A helical minibinder against a DUF982 protein

The target is a DUF982 domain-containing protein from an unclassified Chelativorans, and the sequence used may represent just one domain. Its binding site is largely helical, with aromatic side chains set among charged and polar ones.

Target sequence: MNEEQSVQSCFETPVRVAARPGKVREIASPQQAFDFLRTCPVQEGPIYESALEACFTATYDDTAVEDAWRGLKAFAKAHGFLA

Starting binder, 82 residues: MSKEEFKRRVEKMIPAFKDEREFFKRLIKEAEDEGYSEEELEQMRERAKRFLRDHMEKLEKRYNMKIEEEKNEKLNKIINDI

Structure prediction before any mutation:
């Protein structure tokens, strides 16, 4: 299955997160951000829901990539996950 | 956003919703194998369905446009299959 949009827009600046001690992940794309949020220990609250929505949108809609990046950073900062 | 750009993005939503359906089916299967009750499994399905339905509504609000009925039906069939 060849896809015209197989190349997903990446974040200009990756977000480094550590939801577990010593396990730093570098999140460089909306798909990686969406996957992180879906496996994160914290999955509730309006900041989480906003980040999740923006990251899912950005997996198929490149105009949402900036919102996804900002949402992910805000979520990670709020919960002390920024590395 | 033009009407044609919106249509193209809705077309991209269809495979994204199919991927999400498959993810939730796997997640629910794993929970079933871990011994979650049928009530808990149904709550997981309903949460997944609500996420996707809300996503459709938010997209229409953001761009002040309506998803065509044919595509709306396709997306809802994917959701209901969770």
């Amino acid at each position: 299955m060849n896809e015209e949009q197989s190349v997903q827009s990446c974040f200009e600046t990756p977000v480094r997160v550590a939801a577990r001690p010593g396990k730093v992940r570098e999140i460089a794309s909306p798909q990686q951000a969406f996957d992180f949020l879906r496996t994160c220990p914290v999955q509730e609250g309006p900041i989480y829901e906003s980040a999740l929505e923006a990251c899912f949108t950005a997996t198929y809609d490149d105009t949402a990539v900036e919102d996804a990046w900002r949402g992910l950073k805000a979520f990670a900062k709020a919960h002390g996950f920024l590395a | 956003m033009s009407k044609e750009e919106f249509k193209r993005r809705v077309e991209k939503m269809i495979p994204a919703f199919k991927d999400e359906r498959e993810f939730f089916k796997r997640l629910i299967k794993e929970a079933e194998d871990e011994g979650y009750s049928e009530e808990e499994l149904e709550q997981m399905r309903e949460r997944a369905k609500r996420f996707l339905r809300d996503h459709m509504e938010k997209l229409e609000k953001r761009y002040n446009m309506k998803i065509e009925e044919e595509k709306n039906e396709k997306l809802n069939k994917i959701i209901n299959d969770i």

All structures and binding effects described here come from computation, not from experiment.

Two binder helices meet the site, facing the target's F34, F56 and Y60 and the nearby charges of R38, E53, D61 and D62. Each variant is compared with its parent, the best design so far. Replacements are always in the binder, as is any residue not marked as the target's.

The first variant carries L52D, at a leucine that packs against target F56. When it is applied, binding is predicted to weaken sharply. No reliable pose emerges, probably because a carboxylate is a poor substitute for a hydrocarbon beside an aromatic ring.

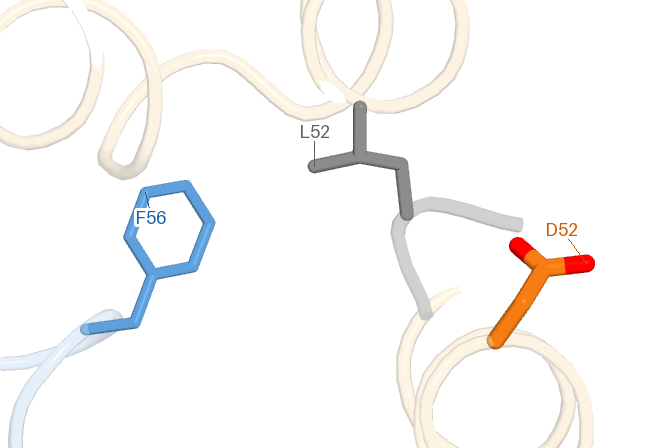
L52D near target F56, laid onto the parent's pose, with the old side chain gray, the new one orange and target residues blue. These views use one predicted model apiece and draw its polar contacts as dashes; the text follows the consensus of the predictions, so the two can differ.

The next combines R9Y, F51I and H55L. R9 pairs with target D61 and D62, F51 rests on target F34, L52 and F56, and H55 hydrogen-bonds to target E53 and Y60. Given these replacements, the variant is expected to fall far short of the parent. Its placement is uncertain, and lost polar bonds or altered packing could each be responsible.

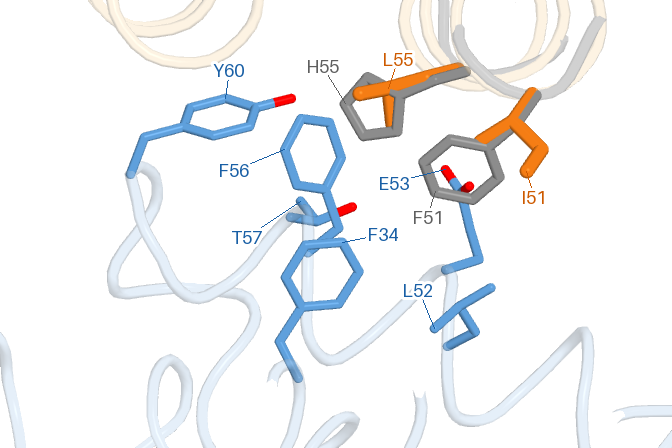
H55L and F51I laid onto the parent's pose, with target F34, L52, E53, F56, T57 and Y60.

R8K, R9I and R62K replace three arginines: R8 has no steady partner, R9 pairs with the target's D61 and D62, and R62 with its D67. The predicted effect is improved binding, and this variant becomes the parent. I9 packs on target Y60 and D61, while K62 forms a salt bridge to target D61 and a hydrogen bond to T63 nearby. K12 picks up target D62, and K8 remains free. The lysines may take over the charge pairing while isoleucine adds nonpolar contact, though no replacement is tested alone.

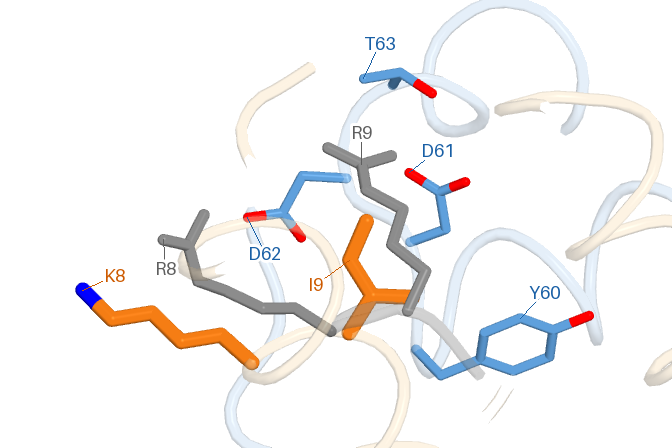
R9I and R8K, with target Y60, D61, D62 and T63.

I9M, H55K and K62H alter two of those new residues and the histidine lying across target E53, F56, T57 and Y60. This binder is predicted to hold the target much more loosely. K55 gains a salt bridge to target E53 but leaves T57 and Y60, M9 retains only target D61, and H62 has no steady contact. The new charge pair apparently cannot offset these losses.

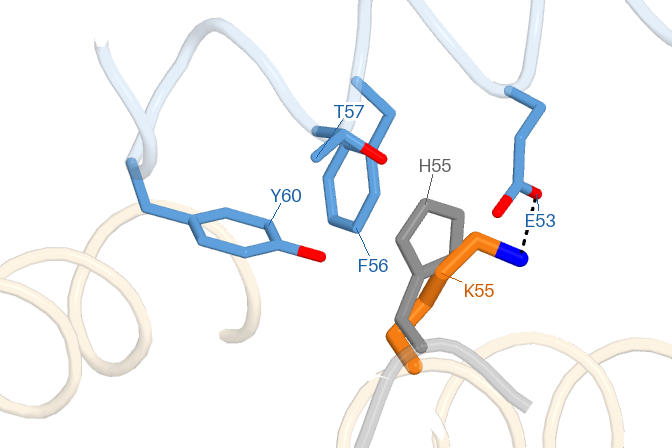
H55K, with target E53, F56, T57 and Y60.

F17N, K18R and D19F change a ring that packs on target F56 and two residues without steady partners. With them, modelled binding weakens greatly. The pose shifts, N17 only grazes target F56, F19 scarcely reaches target Q31, and R18 stays free. Lost aromatic packing is a plausible cause.

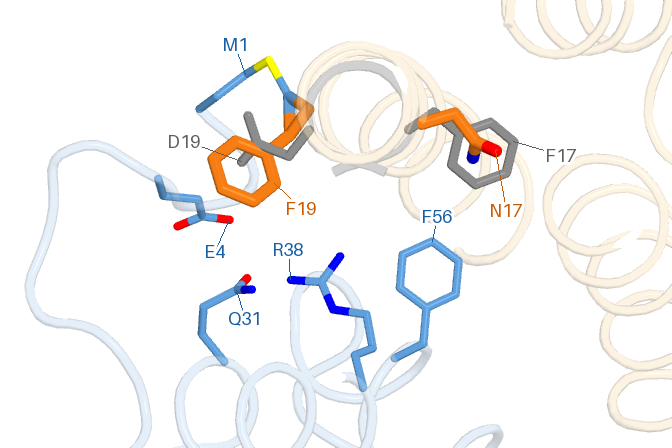
D19F and F17N, with target residues including Q31, R38 and F56.

E20H replaces a glutamate that packs on the target's F34 and F56 and forms a salt bridge with its R38. The variant is expected to surpass the parent, and it is carried forward. H20 keeps both aromatic contacts and hydrogen-bonds to target T59. In the shifted pose, F23 gains target F34 and D35, and D19 bonds to target S6. A polar ring seems to suit this partly aromatic spot better than a carboxylate, even without the salt bridge.

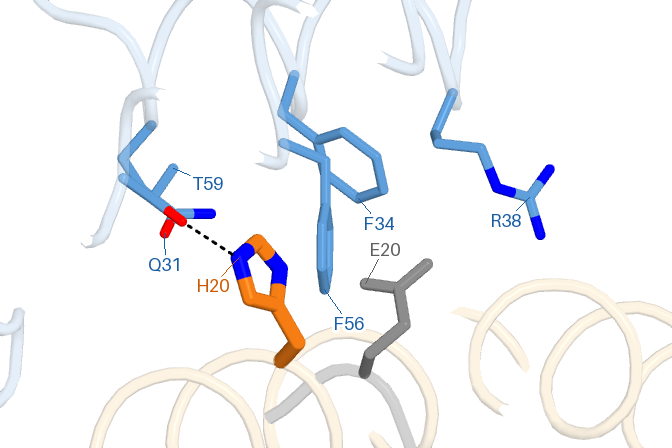
E20H, with target Q31, F34, R38, F56 and T59.

M13Y, D19H and L27T follow. M13 packs on target Y60, D19 bonds to target S6, and L27 brushes target R38 and T39. The computed result is a large impairment of binding. No dependable pose is found, so contacts cannot explain the result, although tyrosine may be too bulky at position 13.

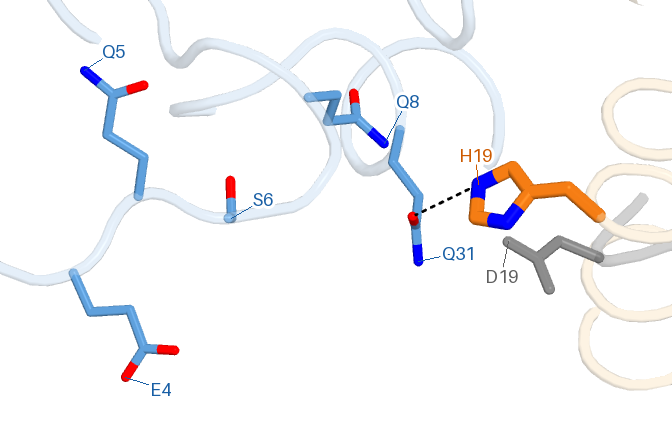
D19H, with target E4, Q5, S6, Q8 and Q31.

In A16P, F23M and L59A, the alanine packs on target Y60, the phenylalanine covers target F34, D35 and R38, and the leucine lightly touches target Y60. Predicted binding is much looser, and the pose is unresolved. Proline may disrupt the first helix, but the loss of the F23 ring could also matter.

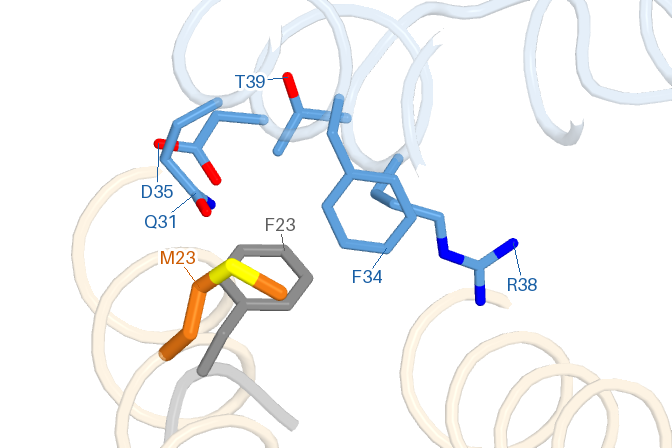
F23M, with target Q31, F34, D35, R38 and T39.

K12Y, R47H and Y63K involve a lysine on target Y60, an arginine bonded to target Q43 near the like charge of R38, and a tyrosine grazing target D61. When they are applied, the computed interaction weakens markedly. Without a trustworthy pose, the cause remains open.

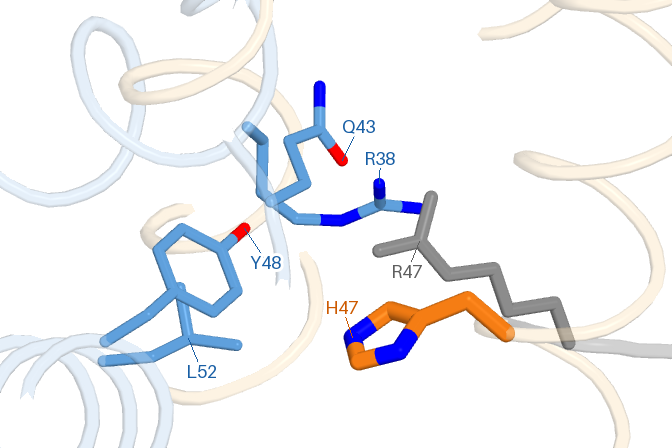
R47H laid onto the parent's pose, with target R38, Q43, Y48 and L52.

H20E, L27A and Y63W change the histidine on target F34, F56 and T59, along with two residues that make only glancing contact. The variant is expected to trail the parent by a wide margin. W63 packs on target T63, and A27 has no partner. E20 regains target R38 but loses F56 and T59, and F23 slips off target F34 and D35. This largely undoes the contacts gained with E20H, which may account for part of the decline.

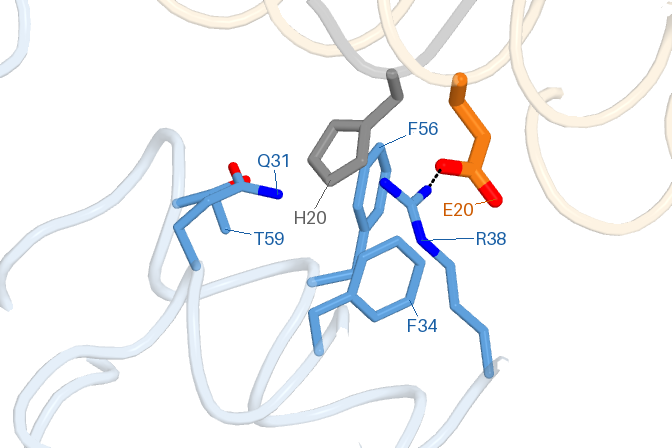
H20E, with target Q31, F34, R38, F56 and T59.

F24Q, R47K and E57D replace a ring on target F34 and R38, the arginine bonded to target Q43, and a free glutamate. The expected effect is impaired binding. K47 preserves the arginine's contacts and D57 stays free, but Q24 hardly reaches target R38, and H20 loses its bond to target T59. Reduced packing at position 24 is the likeliest explanation.

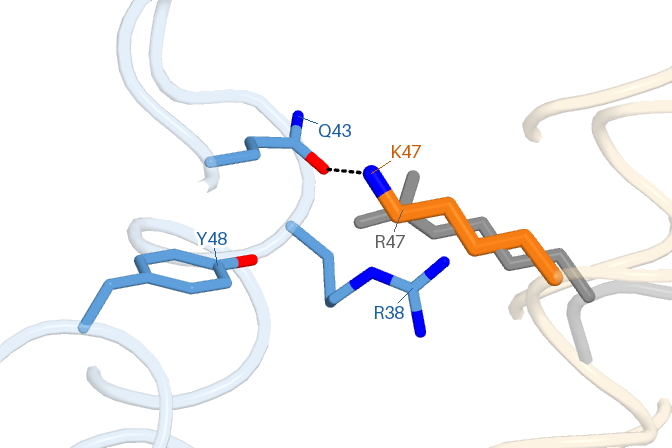
R47K, with target R38, Q43 and Y48.

F51A removes the ring that spans target F34, L52 and F56. The binder is predicted to grip far more loosely. A51 makes only faint contact with target R38 and F56, and R47 loses target Q43. A methyl group presumably leaves this hydrophobic patch unfilled.

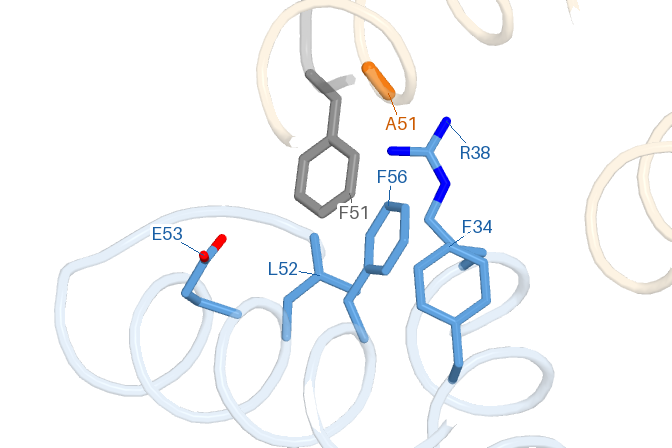
F51A, with target F34, R38, L52, E53 and F56.

P15A, K29Q and K58R alter two residues without steady contacts and a lysine paired with target E53. With these, binding should strengthen according to the prediction, and the variant becomes the parent. R58 keeps the salt bridge and also packs on target E53, while A15 and Q29 remain free. The pose shifts, restoring contacts from I9 to target D61, K12 to target D62 and A16 to target F56. H20 leaves target F56 and now bonds to target R38. Arginine's broader head may help, as may a more regular helix without proline.

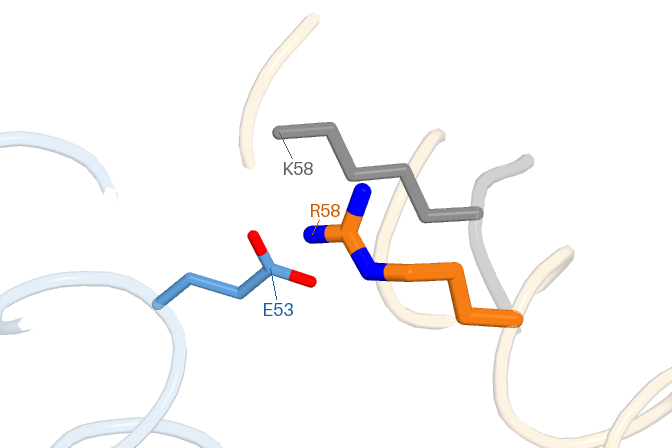
K58R, with target E53.

M13A, F23Y and L59H act on residues that respectively pack on target Y60, pack on target R38 and T39, and brush target Y60 and D61. Given them, the variant is expected to bind far less well than the parent. A13 and H59 both contact target Y60, and Y23 covers target F34, D35 and R38. The shifted pose loses the salt bridge from K12 to target D62, but the contacts do not readily explain so large a drop.

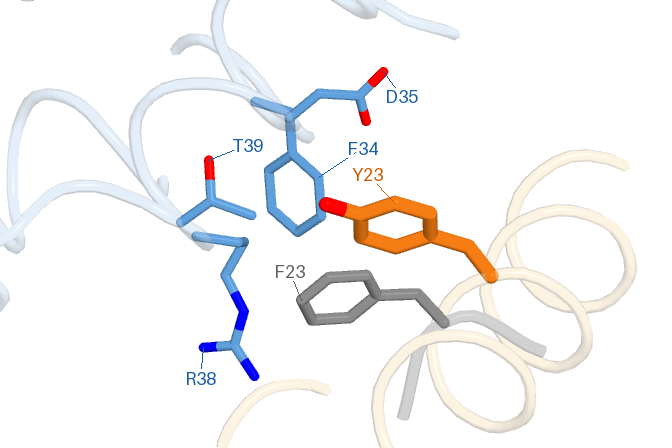
F23Y, with target F34, D35, R38 and T39.

F17A, H20E and L59M replace the ring on target F56, the histidine on target F34 and R38, and the leucine near target Y60. A large impairment of binding is predicted. A17 has little contact with target F56, E20 pairs with target R38, and M59 stays marginal. Removing two rings from the aromatic patch likely outweighs the salt bridge.

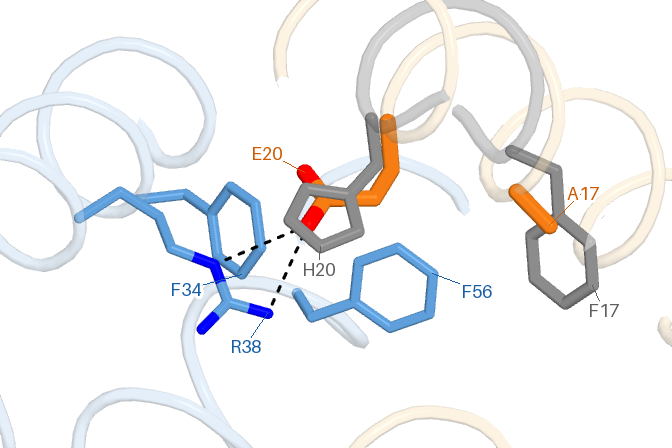
H20E and F17A, with target F34, R38 and F56.

I9V, M13F and L52K change two residues on target Y60 and the leucine on target F56. Modelled binding is much looser. F13 reaches target F56 and Y60, but V9 only skims Y60, K52 has no steady contact, and F51 loses target F34. Together with L52D, this suggests that position 52 tolerates neither charge.

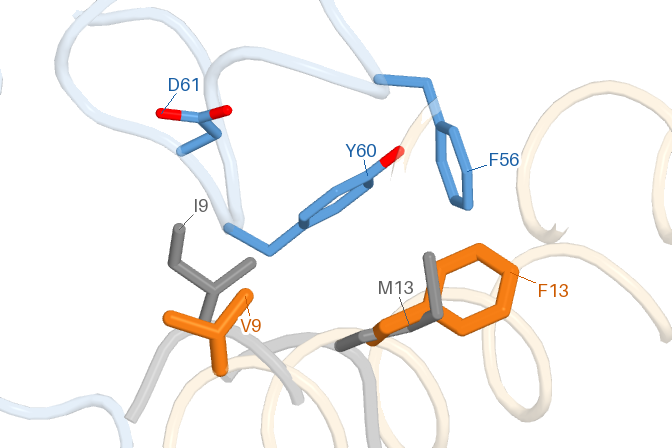
M13F and I9V, with target F56, Y60 and D61.

The best design overall carries R8K, R9I, P15A, E20H, K29Q, K58R and R62K. It is predicted to bind far better than the starting design, with a confidently modelled interface.

Final binder: MSKEEFKKIVEKMIAAFKDHREFFKRLIQEAEDEGYSEEELEQMRERAKRFLRDHMERLEKKYNMKIEEEKNEKLNKIINDI

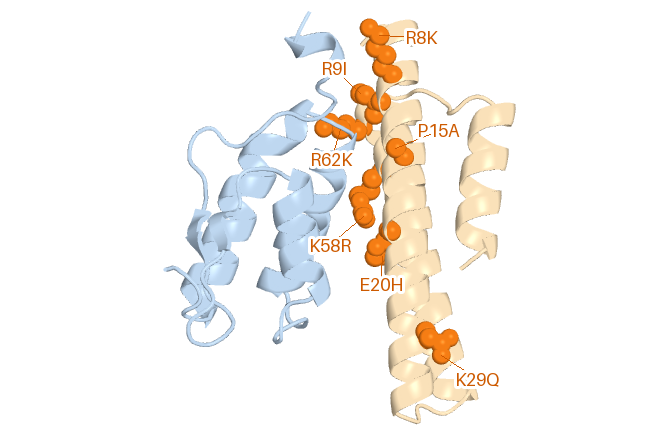
The final complex, with the target pale blue, the binder pale orange and side chains that differ from the start as orange spheres.

The predictions favor nonpolar cover for the target's aromatic residues: F51 across its F34, L52 and F56, the binder's A16, F17 and L52 on F56, and I9 and M13 on Y60. Polar rings suit the borders, with H20 beside target F34 and H55 bonding to target Y60. Around this core, the favored design places F23 against target R38 and supplies positive partners for the target's acids: R58 for E53, K62 for D61 and K12 for D62.

Single replacements give the firmest evidence, arguing against a small side chain at binder position 51, an acid at 52 and glutamate in place of histidine at 20. Combined replacements suggest keeping the rings at 17, 24 and 55 and avoiding proline in the first helix. On this target, the predictions favor salt bridges that accompany close packing over those gained at its expense.